# Designing a minibinder against copper resistance protein C

Our target is copper resistance protein C from Panacagrimonas perspica.

Target sequence: MHRRTSALLRLLATVALFAASLGTAWAHAALTKSSPGNREVLAKSPANIHLQFNEKVEAKFSTVSIEDAKGQKLALPAPTASPDDAYGLDVAVPAILADGRYTVKYRVLSQDGHVIERSFAFTLKTATSESAAPTTP

Starting binder: SDLGLSDEEFINREIMILSMQIRDTKGRMKRLAKAMAYGAEQDIPEEQAQENREKMAAHKAHLARLEAAYRFQLFLRDIVRRLEAAQ

Computed backbone of the complex, before any changes:
């Protein structure tokens, strides 16, 4: 009697937990912040790209790149996990960028196994180029 | 059928698992809300904004299921406690 009641109660508990867990793997990463931001106009060439997401990401299996206005790709080092932030990626930008529009493309793997590919653009406009505008040949 | 656990201990493990899943789901919803606010500020494409609204709806539905399962486990624990007290 009690053994049958115990088995039924445990089965009900297990089924309830299993049913509650079904259909739950919705985990595509989305940006919560970036530096540079989309459509941001920077006064200095960025030394780093910072991307922060709503889900934890795997830096080892993620890529970040920059393209100039002509679509030419600037090679960047592999992204690394942000210090003290499992939701962030950092990518060094070792070259000093010329003024212009740049597209940041990223392909990130969230820790729950989903991949997202997205992009955004920023513009670099240094004070030197602004002063030099009337001298274009 | 048993791992050396009493019925109450078994159900308490289920409750602990659900509590952790509820906390995790609420955290995912909070971070997704932050992403949705940032996306609005950044004028992300409508397709991405819609995807995020669908994710939030899925999280809300998942949270509701987890909370219902949690309440059900509390009910089962009460039954176990009453049966033990009658013994």
């Amino acid at each position: 009697m009690h053994r049958r009641t115990s088995a039924l109660l445990r089965l009900l508990a297990t089924v309830a937990l299993f049913a509650a867990s079904l259909g739950t793997a919705w985990a595509h990463a989305a940006l919560t912040k970036s530096s540079p931001g989309n459509r941001e106009v920077l006064a200095k060439s960025p030394a780093n790209i910072h991307l922060q997401f709503n889900e934890k990401v795997e830096a080892k299996f993620s890529t970040v790149s920059i393209e100039d206005a002509k679509g030419q790709k600037l090679a960047l080092p592999a992204p690394t996990a942000s210090p003290d932030d499992a939701y962030g990626l950092d990518v060094a930008v070792p070259a000093i960028l010329a003024d212009g529009r740049y597209t940041v493309k990223y392909r990130v793997l969230s820790q729950d196994g989903h991949v997202i590919e997205r992009s955004f653009a920023f513009t670099l406009k240094t004070a030197t180029s602004e002063s030099a505008a009337p001298t274009t040949p | 059928s048993d791992l050396g656990l009493s019925d109450e201990e078994f159900i308490n493990r289920e409750i602990m698992i659900l509590s952790m899943q509820i906390r995790d789901t609420k955290g995912r919803m909070k971070r997704l809300a932050k992403a949705m606010a940032y996306g609005a500020e950044q004028d992300i494409p409508e397709e991405q904004a819609q995807e995020n609204r669908e994710k939030m709806a899925a999280h809300k539905a998942h949270l509701a299921r987890l909370e219902a399962a949690y309440r059900f486990q509390l009910f089962l624990r009460d039954i176990v406690r009453r049966l033990e007290a009658a013994q």

Every structure and every verdict on binding that we discuss comes from computation, and none has been measured.

## Candidate 1: p.Arg31Lys/p.Glu51Leu

Once p.Arg31Lys/p.Glu51Leu is introduced, the binder is predicted to bind far more weakly than the template, our best design so far, which for now is the starting one. In the template, Arg31 on the first helix lies against the target's Asn54 and Tyr87, hydrogen-bonding to the backbone of the former and to the latter. Glu51, on the second helix, hydrogen-bonds to target His28 and forms a salt bridge with target Arg118.

Lysine has fewer hydrogen-bond donors than arginine, and leucine has no charge. But no reliable complex emerges, and we cannot divide the blame here.

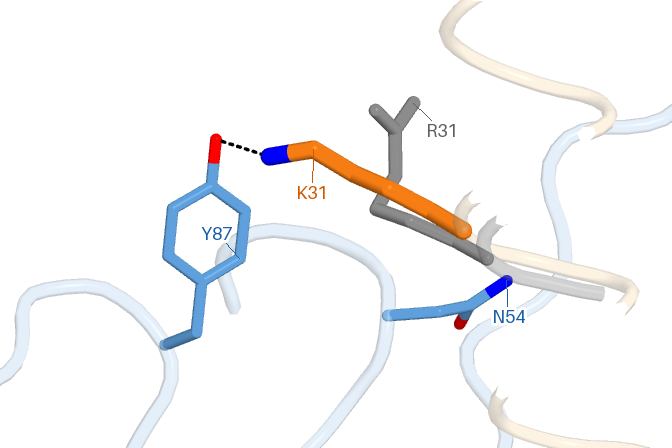
Here is p.Arg31Lys beside target Asn54 and Tyr87, with the old side chain gray, the new one orange and the target's residues blue. Here and below, any dashes link polar atoms that lie close in one sampled model; some don't hold up in repeat predictions, and the text doesn't count them.

## Candidate 2: p.Tyr38Ser

Next we assess p.Tyr38Ser, and its predicted binding is far weaker than the template's. Tyr38, on the binder's first helix, spreads across target Leu31, Thr32 and Lys33 and hydrogen-bonds to Ser34, including its backbone. Serine keeps a hydroxyl but gives up the ring and the reach, which probably explains why the binder finds no convincing position.

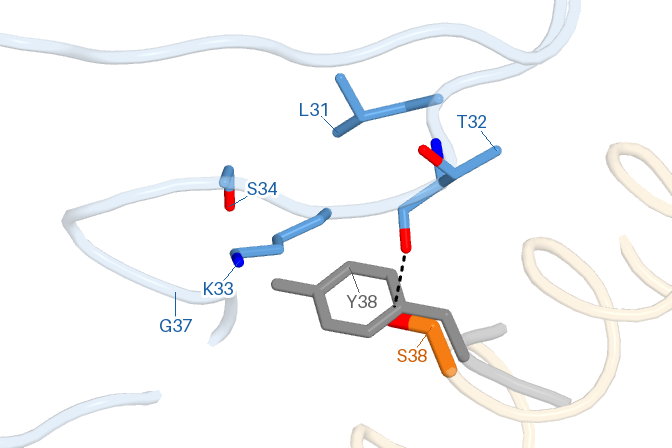
We see p.Tyr38Ser with target Leu31, Thr32, Lys33, Ser34 and Gly37.

## Candidate 3: p.Leu32Met

Should the binder carry p.Leu32Met, its predicted affinity rises. Both side chains only graze target Asn54 from the first helix, and the salt bridge between binder Arg28 and target Glu55 actually disappears. So the contacts do not explain the gain. We carry Met32 forward in the new template.

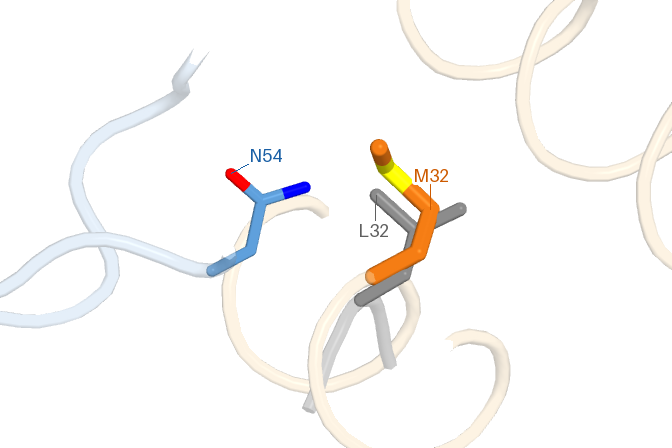
This is p.Leu32Met next to target Asn54.

## Candidate 4: p.Ala35Gly

Against the target, the p.Ala35Gly form is predicted to perform far worse than the template. The binder's Ala35 rests its methyl group on target Ala30, and with glycine there is no dependable model of the complex. Glycine removes that close fit and also tends to loosen a helix, so either effect could be responsible.

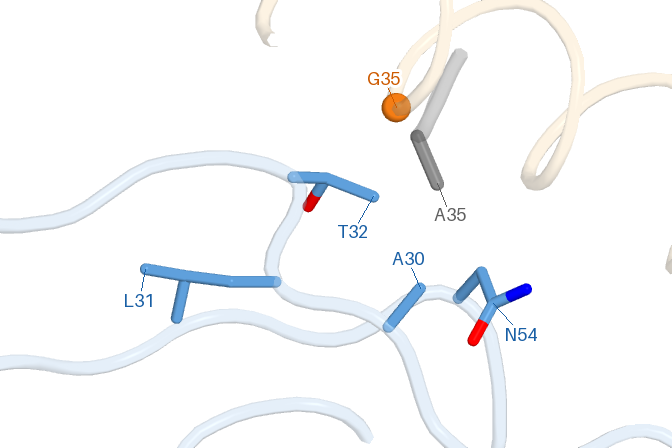
We see p.Ala35Gly among target Ala30, Leu31, Thr32 and Asn54.

## Candidate 5: p.Asp7Val

The p.Asp7Val variant is expected to lose much of its affinity. Early in the binder's first helix, Asp7 touches and hydrogen-bonds to target Ser6 and pairs its charge with target Arg10. A valine side chain can supply neither polar interaction, plausibly why its placement on the target becomes uncertain.

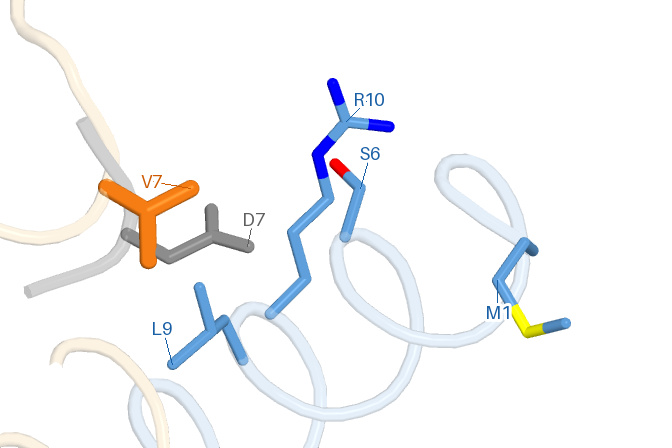
Here p.Asp7Val appears with target Met1, Ser6, Leu9 and Arg10.

## Candidate 6: p.Tyr38Ser

Once p.Tyr38Ser is introduced, now alongside Met32, the binder again becomes far weaker in the prediction. As before, no trustworthy arrangement appears. Met32 evidently cannot make up for the tyrosine's hold on the target strand around Thr32 to Ser34.

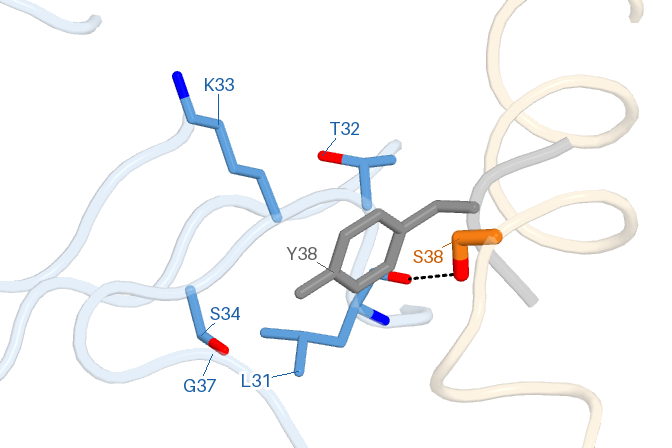
This view shows p.Tyr38Ser against target Leu31 through Ser34 and Gly37.

## Candidate 7: p.Leu66Met

With p.Leu66Met, the binding we compute is on par with the template's. Leu66 on the second helix sits against target Ala20, whereas methionine just brushes it, and binder Gln21 loses its hydrogen bond to target Ser21. Apparently this spot tolerates a looser hydrophobic fit. The template keeps its leucine.

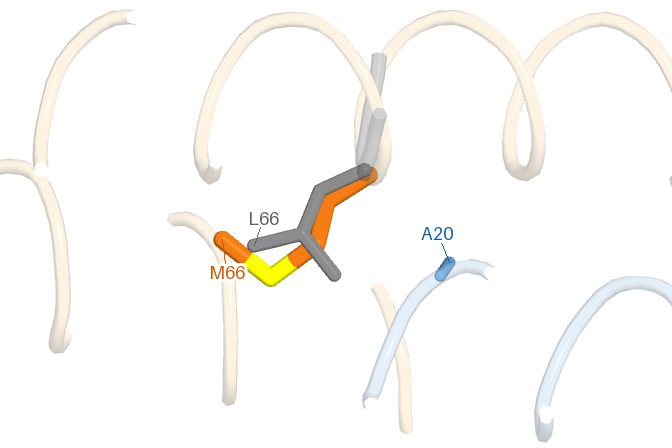
Here is p.Leu66Met near target Ala20.

## Candidate 8: p.Arg31Gly/p.Lys34Thr

Should the binder carry p.Arg31Gly/p.Lys34Thr, its modelled affinity falls. Gly31 gives up arginine's hydrogen bonds and packing, hardly reaching target Thr32 and Asn54. One helical turn along, Thr34 still leans on target Thr32 but lacks lysine's hydrogen bond to target Gln52.

Farther away, binder Glu14 and Gln21 lose their contacts with target Leu17 and Ser21, respectively. Shortening both side chains probably matters, but we cannot separate their effects.

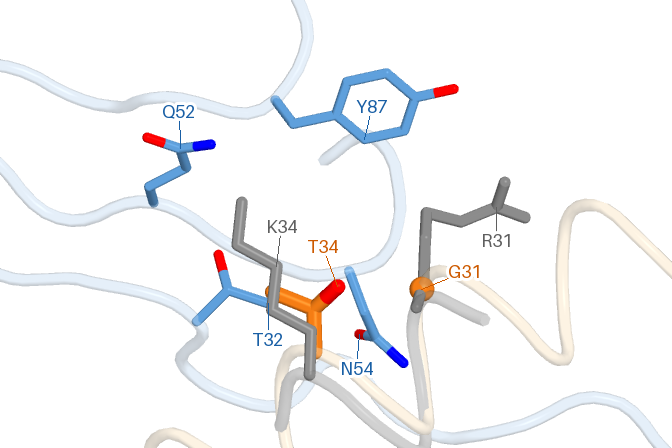
We see p.Arg31Gly/p.Lys34Thr with target Thr32, Gln52, Asn54 and Tyr87.

## Candidate 9: p.Arg31Lys

Against the target, p.Arg31Lys on its own is predicted to do worse than the template. Lysine still lies along target Asn54 and Tyr87, but the hydrogen bonds are gone. Positive charge thus seems insufficient without arginine's branched set of donors. The milder loss than in candidate 1 hints that p.Glu51Leu also hurts, although the templates differ.

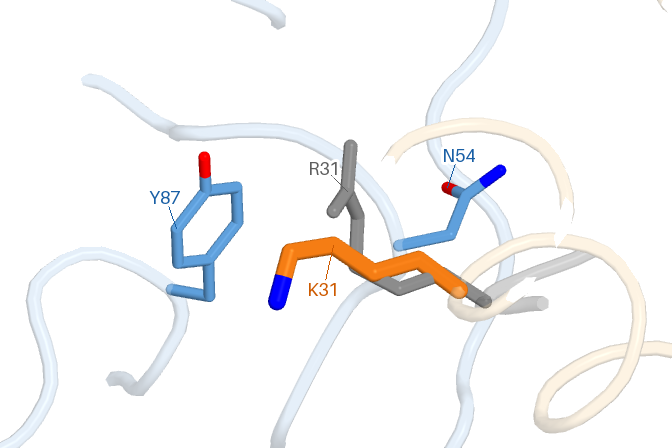
This is p.Arg31Lys beside target Asn54 and Tyr87.

## Candidate 10: p.Tyr38Glu

The p.Tyr38Glu variant is predicted to lose a great deal of affinity. Glutamate trades the tyrosine's contacts for a salt bridge with target Lys33, and the whole binder shifts. Its Arg28 regains the bridge to target Glu55, and its Met32 settles on target Thr32 and Asn54. Meanwhile, binder Arg31 lets go of Asn54, and binder Lys34 of Thr32.

Taken with serine, this suggests that the site needs a broad ring, which an attractive charge cannot replace.

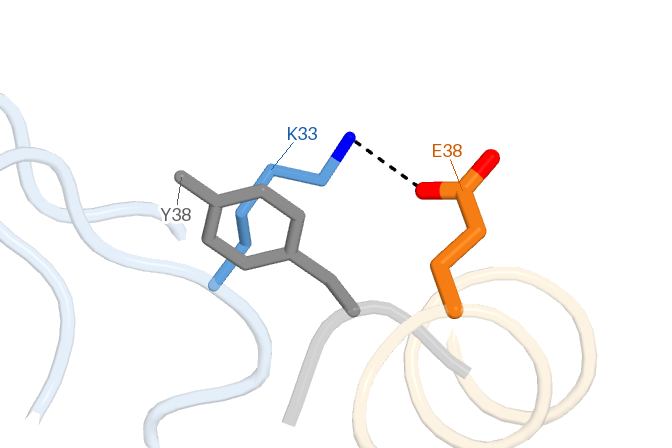
Here is p.Tyr38Glu with target Lys33, the old binder overlaid on the new pose.

## Candidate 11: p.Arg28Tyr/p.His62Phe

Once p.Arg28Tyr/p.His62Phe is introduced, we get a weaker predicted binder. On the first helix, Arg28 scarcely meets target Glu55, while tyrosine packs against it and target Ala27. On the second, Phe62 contacts target Thr24 but cannot make histidine's hydrogen bond to the backbone of target Ala20.

Binder Asn52 and His59 pick up target His28 and Ala25, respectively, while binder Lys55 loses its bond to the His28 backbone and binder Leu66 leaves Ala20. The added packing apparently fails to cover the losses, though neither mutation is tested alone.

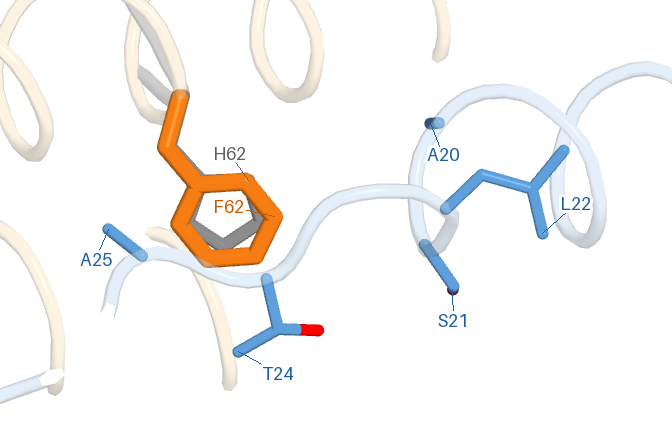
We see p.His62Phe with target Ala20, Ser21, Leu22, Thr24 and Ala25.

## Candidate 12: p.Gln21Arg/p.Lys55Gln

Now we assess p.Gln21Arg/p.Lys55Gln, whose computed binding is stronger than the template's. On the first helix, Arg21 preserves glutamine's hydrogen bond to target Ser21. On the second, Lys55 lies against target Trp26 and His28 and bonds to the His28 backbone, whereas Gln55 packs against Ala27 and His28.

These modest changes offer no clear explanation, and the credit belongs to the pair. Both mutations enter the template.

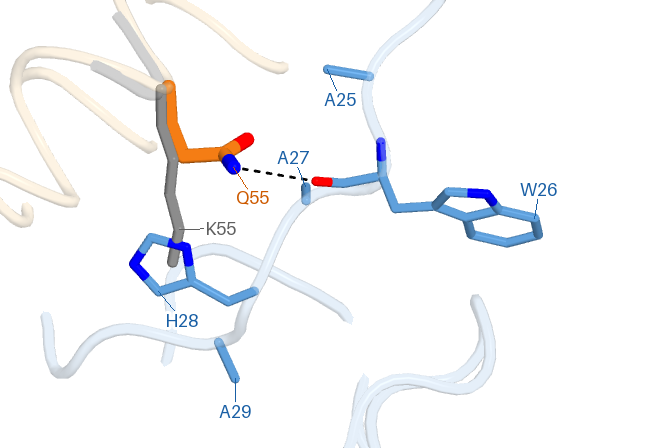
This view shows p.Lys55Gln along the target's loop from Ala25 to Ala29.

## Candidate 13: p.Glu14Ile

Should the binder carry p.Glu14Ile, its predicted affinity goes up. Glu14, on the first helix, lies against target Leu17, and isoleucine contacts both Leu17 and Ala13. This face of the target's helix is nonpolar, so the benefit could come from added packing or from removing a poorly placed charge. Ile14 joins the template.

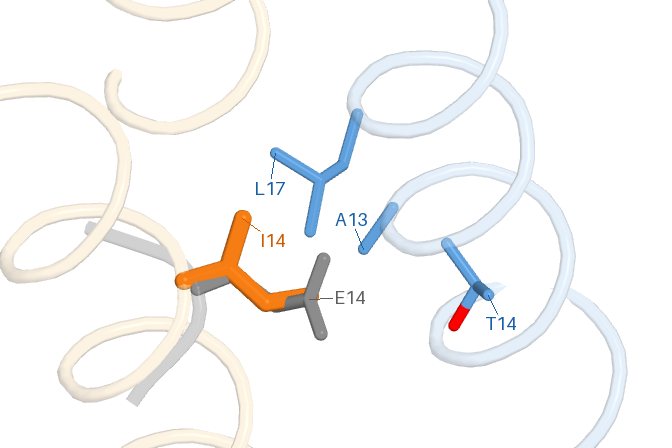
Here is p.Glu14Ile facing target Ala13, Thr14 and Leu17.

## Candidate 14: p.Phe10Lys

Against the target, the p.Phe10Lys form fares worse than the template in the prediction. Phe10, on the binder's first helix, packs against target Arg10. Lysine does too, but it brings a like charge close, and repulsion is a likely cost. The backbone of binder Leu5 also loses its hydrogen bond to Arg10. New bonds from binder Gln42 to target Arg39 and binder Glu51 to target His28 do not compensate.

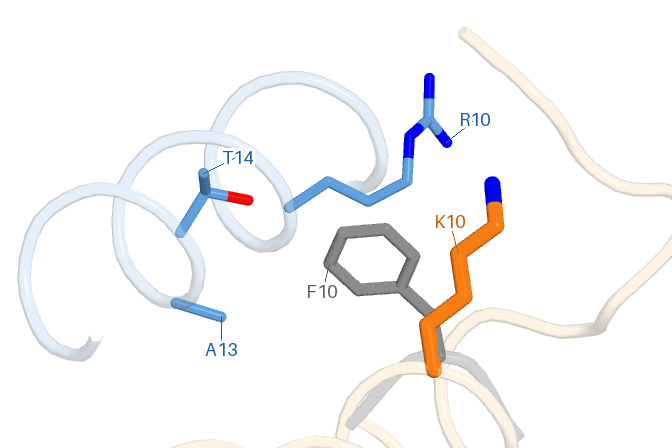
We see p.Phe10Lys with target Arg10, Ala13 and Thr14.

## Candidate 15: p.Arg31Val

The p.Arg31Val variant is expected to lose affinity. Valine still touches target Asn54, but it makes no hydrogen bond and misses target Tyr87. The loss comes despite binder Arg28 bonding to target Gln111 and binder Tyr38 packing against target Ser34. Every replacement at position 31 so far drops arginine's hydrogen bonds, which points to their importance.

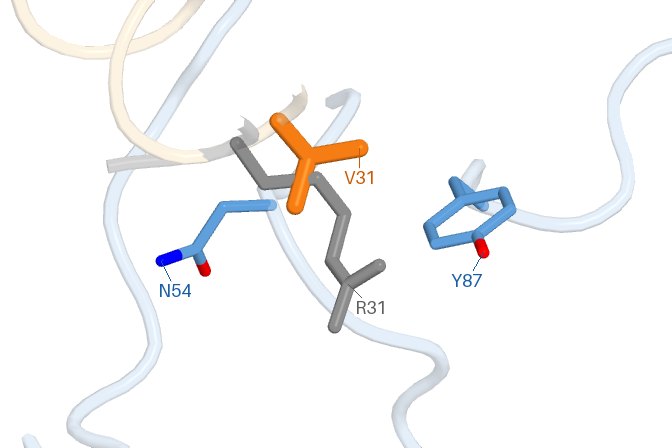
This is p.Arg31Val beside target Asn54 and Tyr87.

## Candidate 16: p.Ile14Asn

Once p.Ile14Asn is introduced, the binder is predicted to be neither tighter nor weaker. Asparagine only skims target Ala13, Thr14 and Leu17, giving up isoleucine's packing at little apparent cost. That suggests the gain in candidate 13 owes more to removing glutamate's charge than to hydrophobic contact. Ile14 stays.

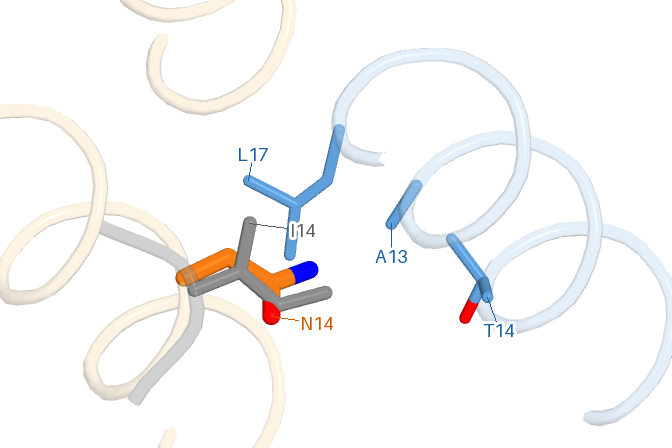
Here p.Ile14Asn faces target Ala13, Thr14 and Leu17.

## Candidate 17: p.Ile79Leu

For p.Ile79Leu, the predicted binding is about level with the template's. Late in the binder's second helix, either side chain makes only glancing contact with target Leu9. Exchanging similar hydrophobic residues at this edge seems to matter little, and the template is unchanged.

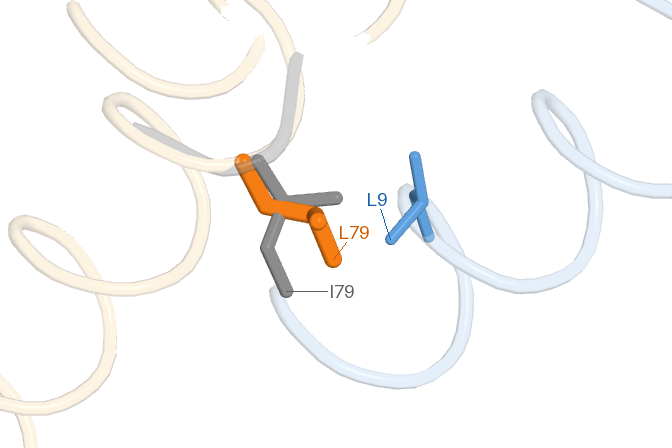
We see p.Ile79Leu near target Leu9.

## What this target wants

The best design is candidate 13, carrying p.Glu14Ile/p.Gln21Arg/p.Leu32Met/p.Lys55Gln. It is predicted to bind far better than the starting design, with a confidently modelled interface.

Final binder: SDLGLSDEEFINRIIMILSMRIRDTKGRMKRMAKAMAYGAEQDIPEEQAQENREQMAAHKAHLARLEAAYRFQLFLRDIVRRLEAAQ

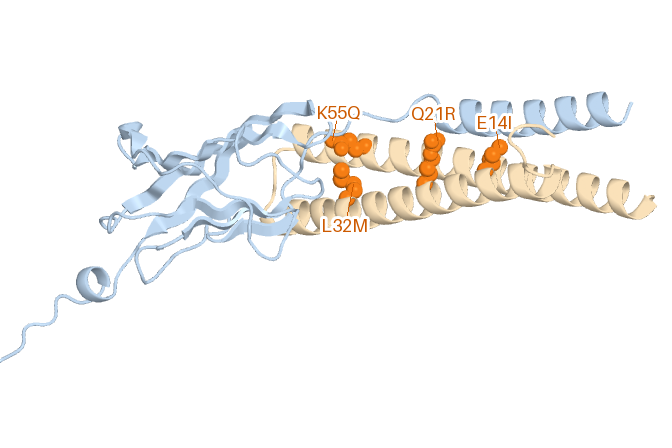
The whole final complex shows the target in pale blue and the binder in pale orange, with side chains that differ from the start as orange spheres.

The predictions favor keeping the anchors on the binder's first helix. Tyr38 lays a hydrogen-bonding ring across target Leu31 to Ser34, Ala35 fits against target Ala30, and Arg31 bonds to target Asn54 and Tyr87. Target Arg10 is best met by acidic Asp7 and uncharged Phe10.

They also favor a neutral residue at binder position 14, methionine at 32, and Arg21 together with Gln55. On the second helix, Glu51 pairs with target Arg118, and hydrophobic Phe72 and Leu76 cover target Leu12, though none is tested alone. Positions 66 and 79 tolerate the conservative swaps tried.

What the predictions discourage is shrinking the anchors, trading their hydrogen bonds for packing or charge alone, and placing a positive charge beside target Arg10 or a negative one against target Leu17.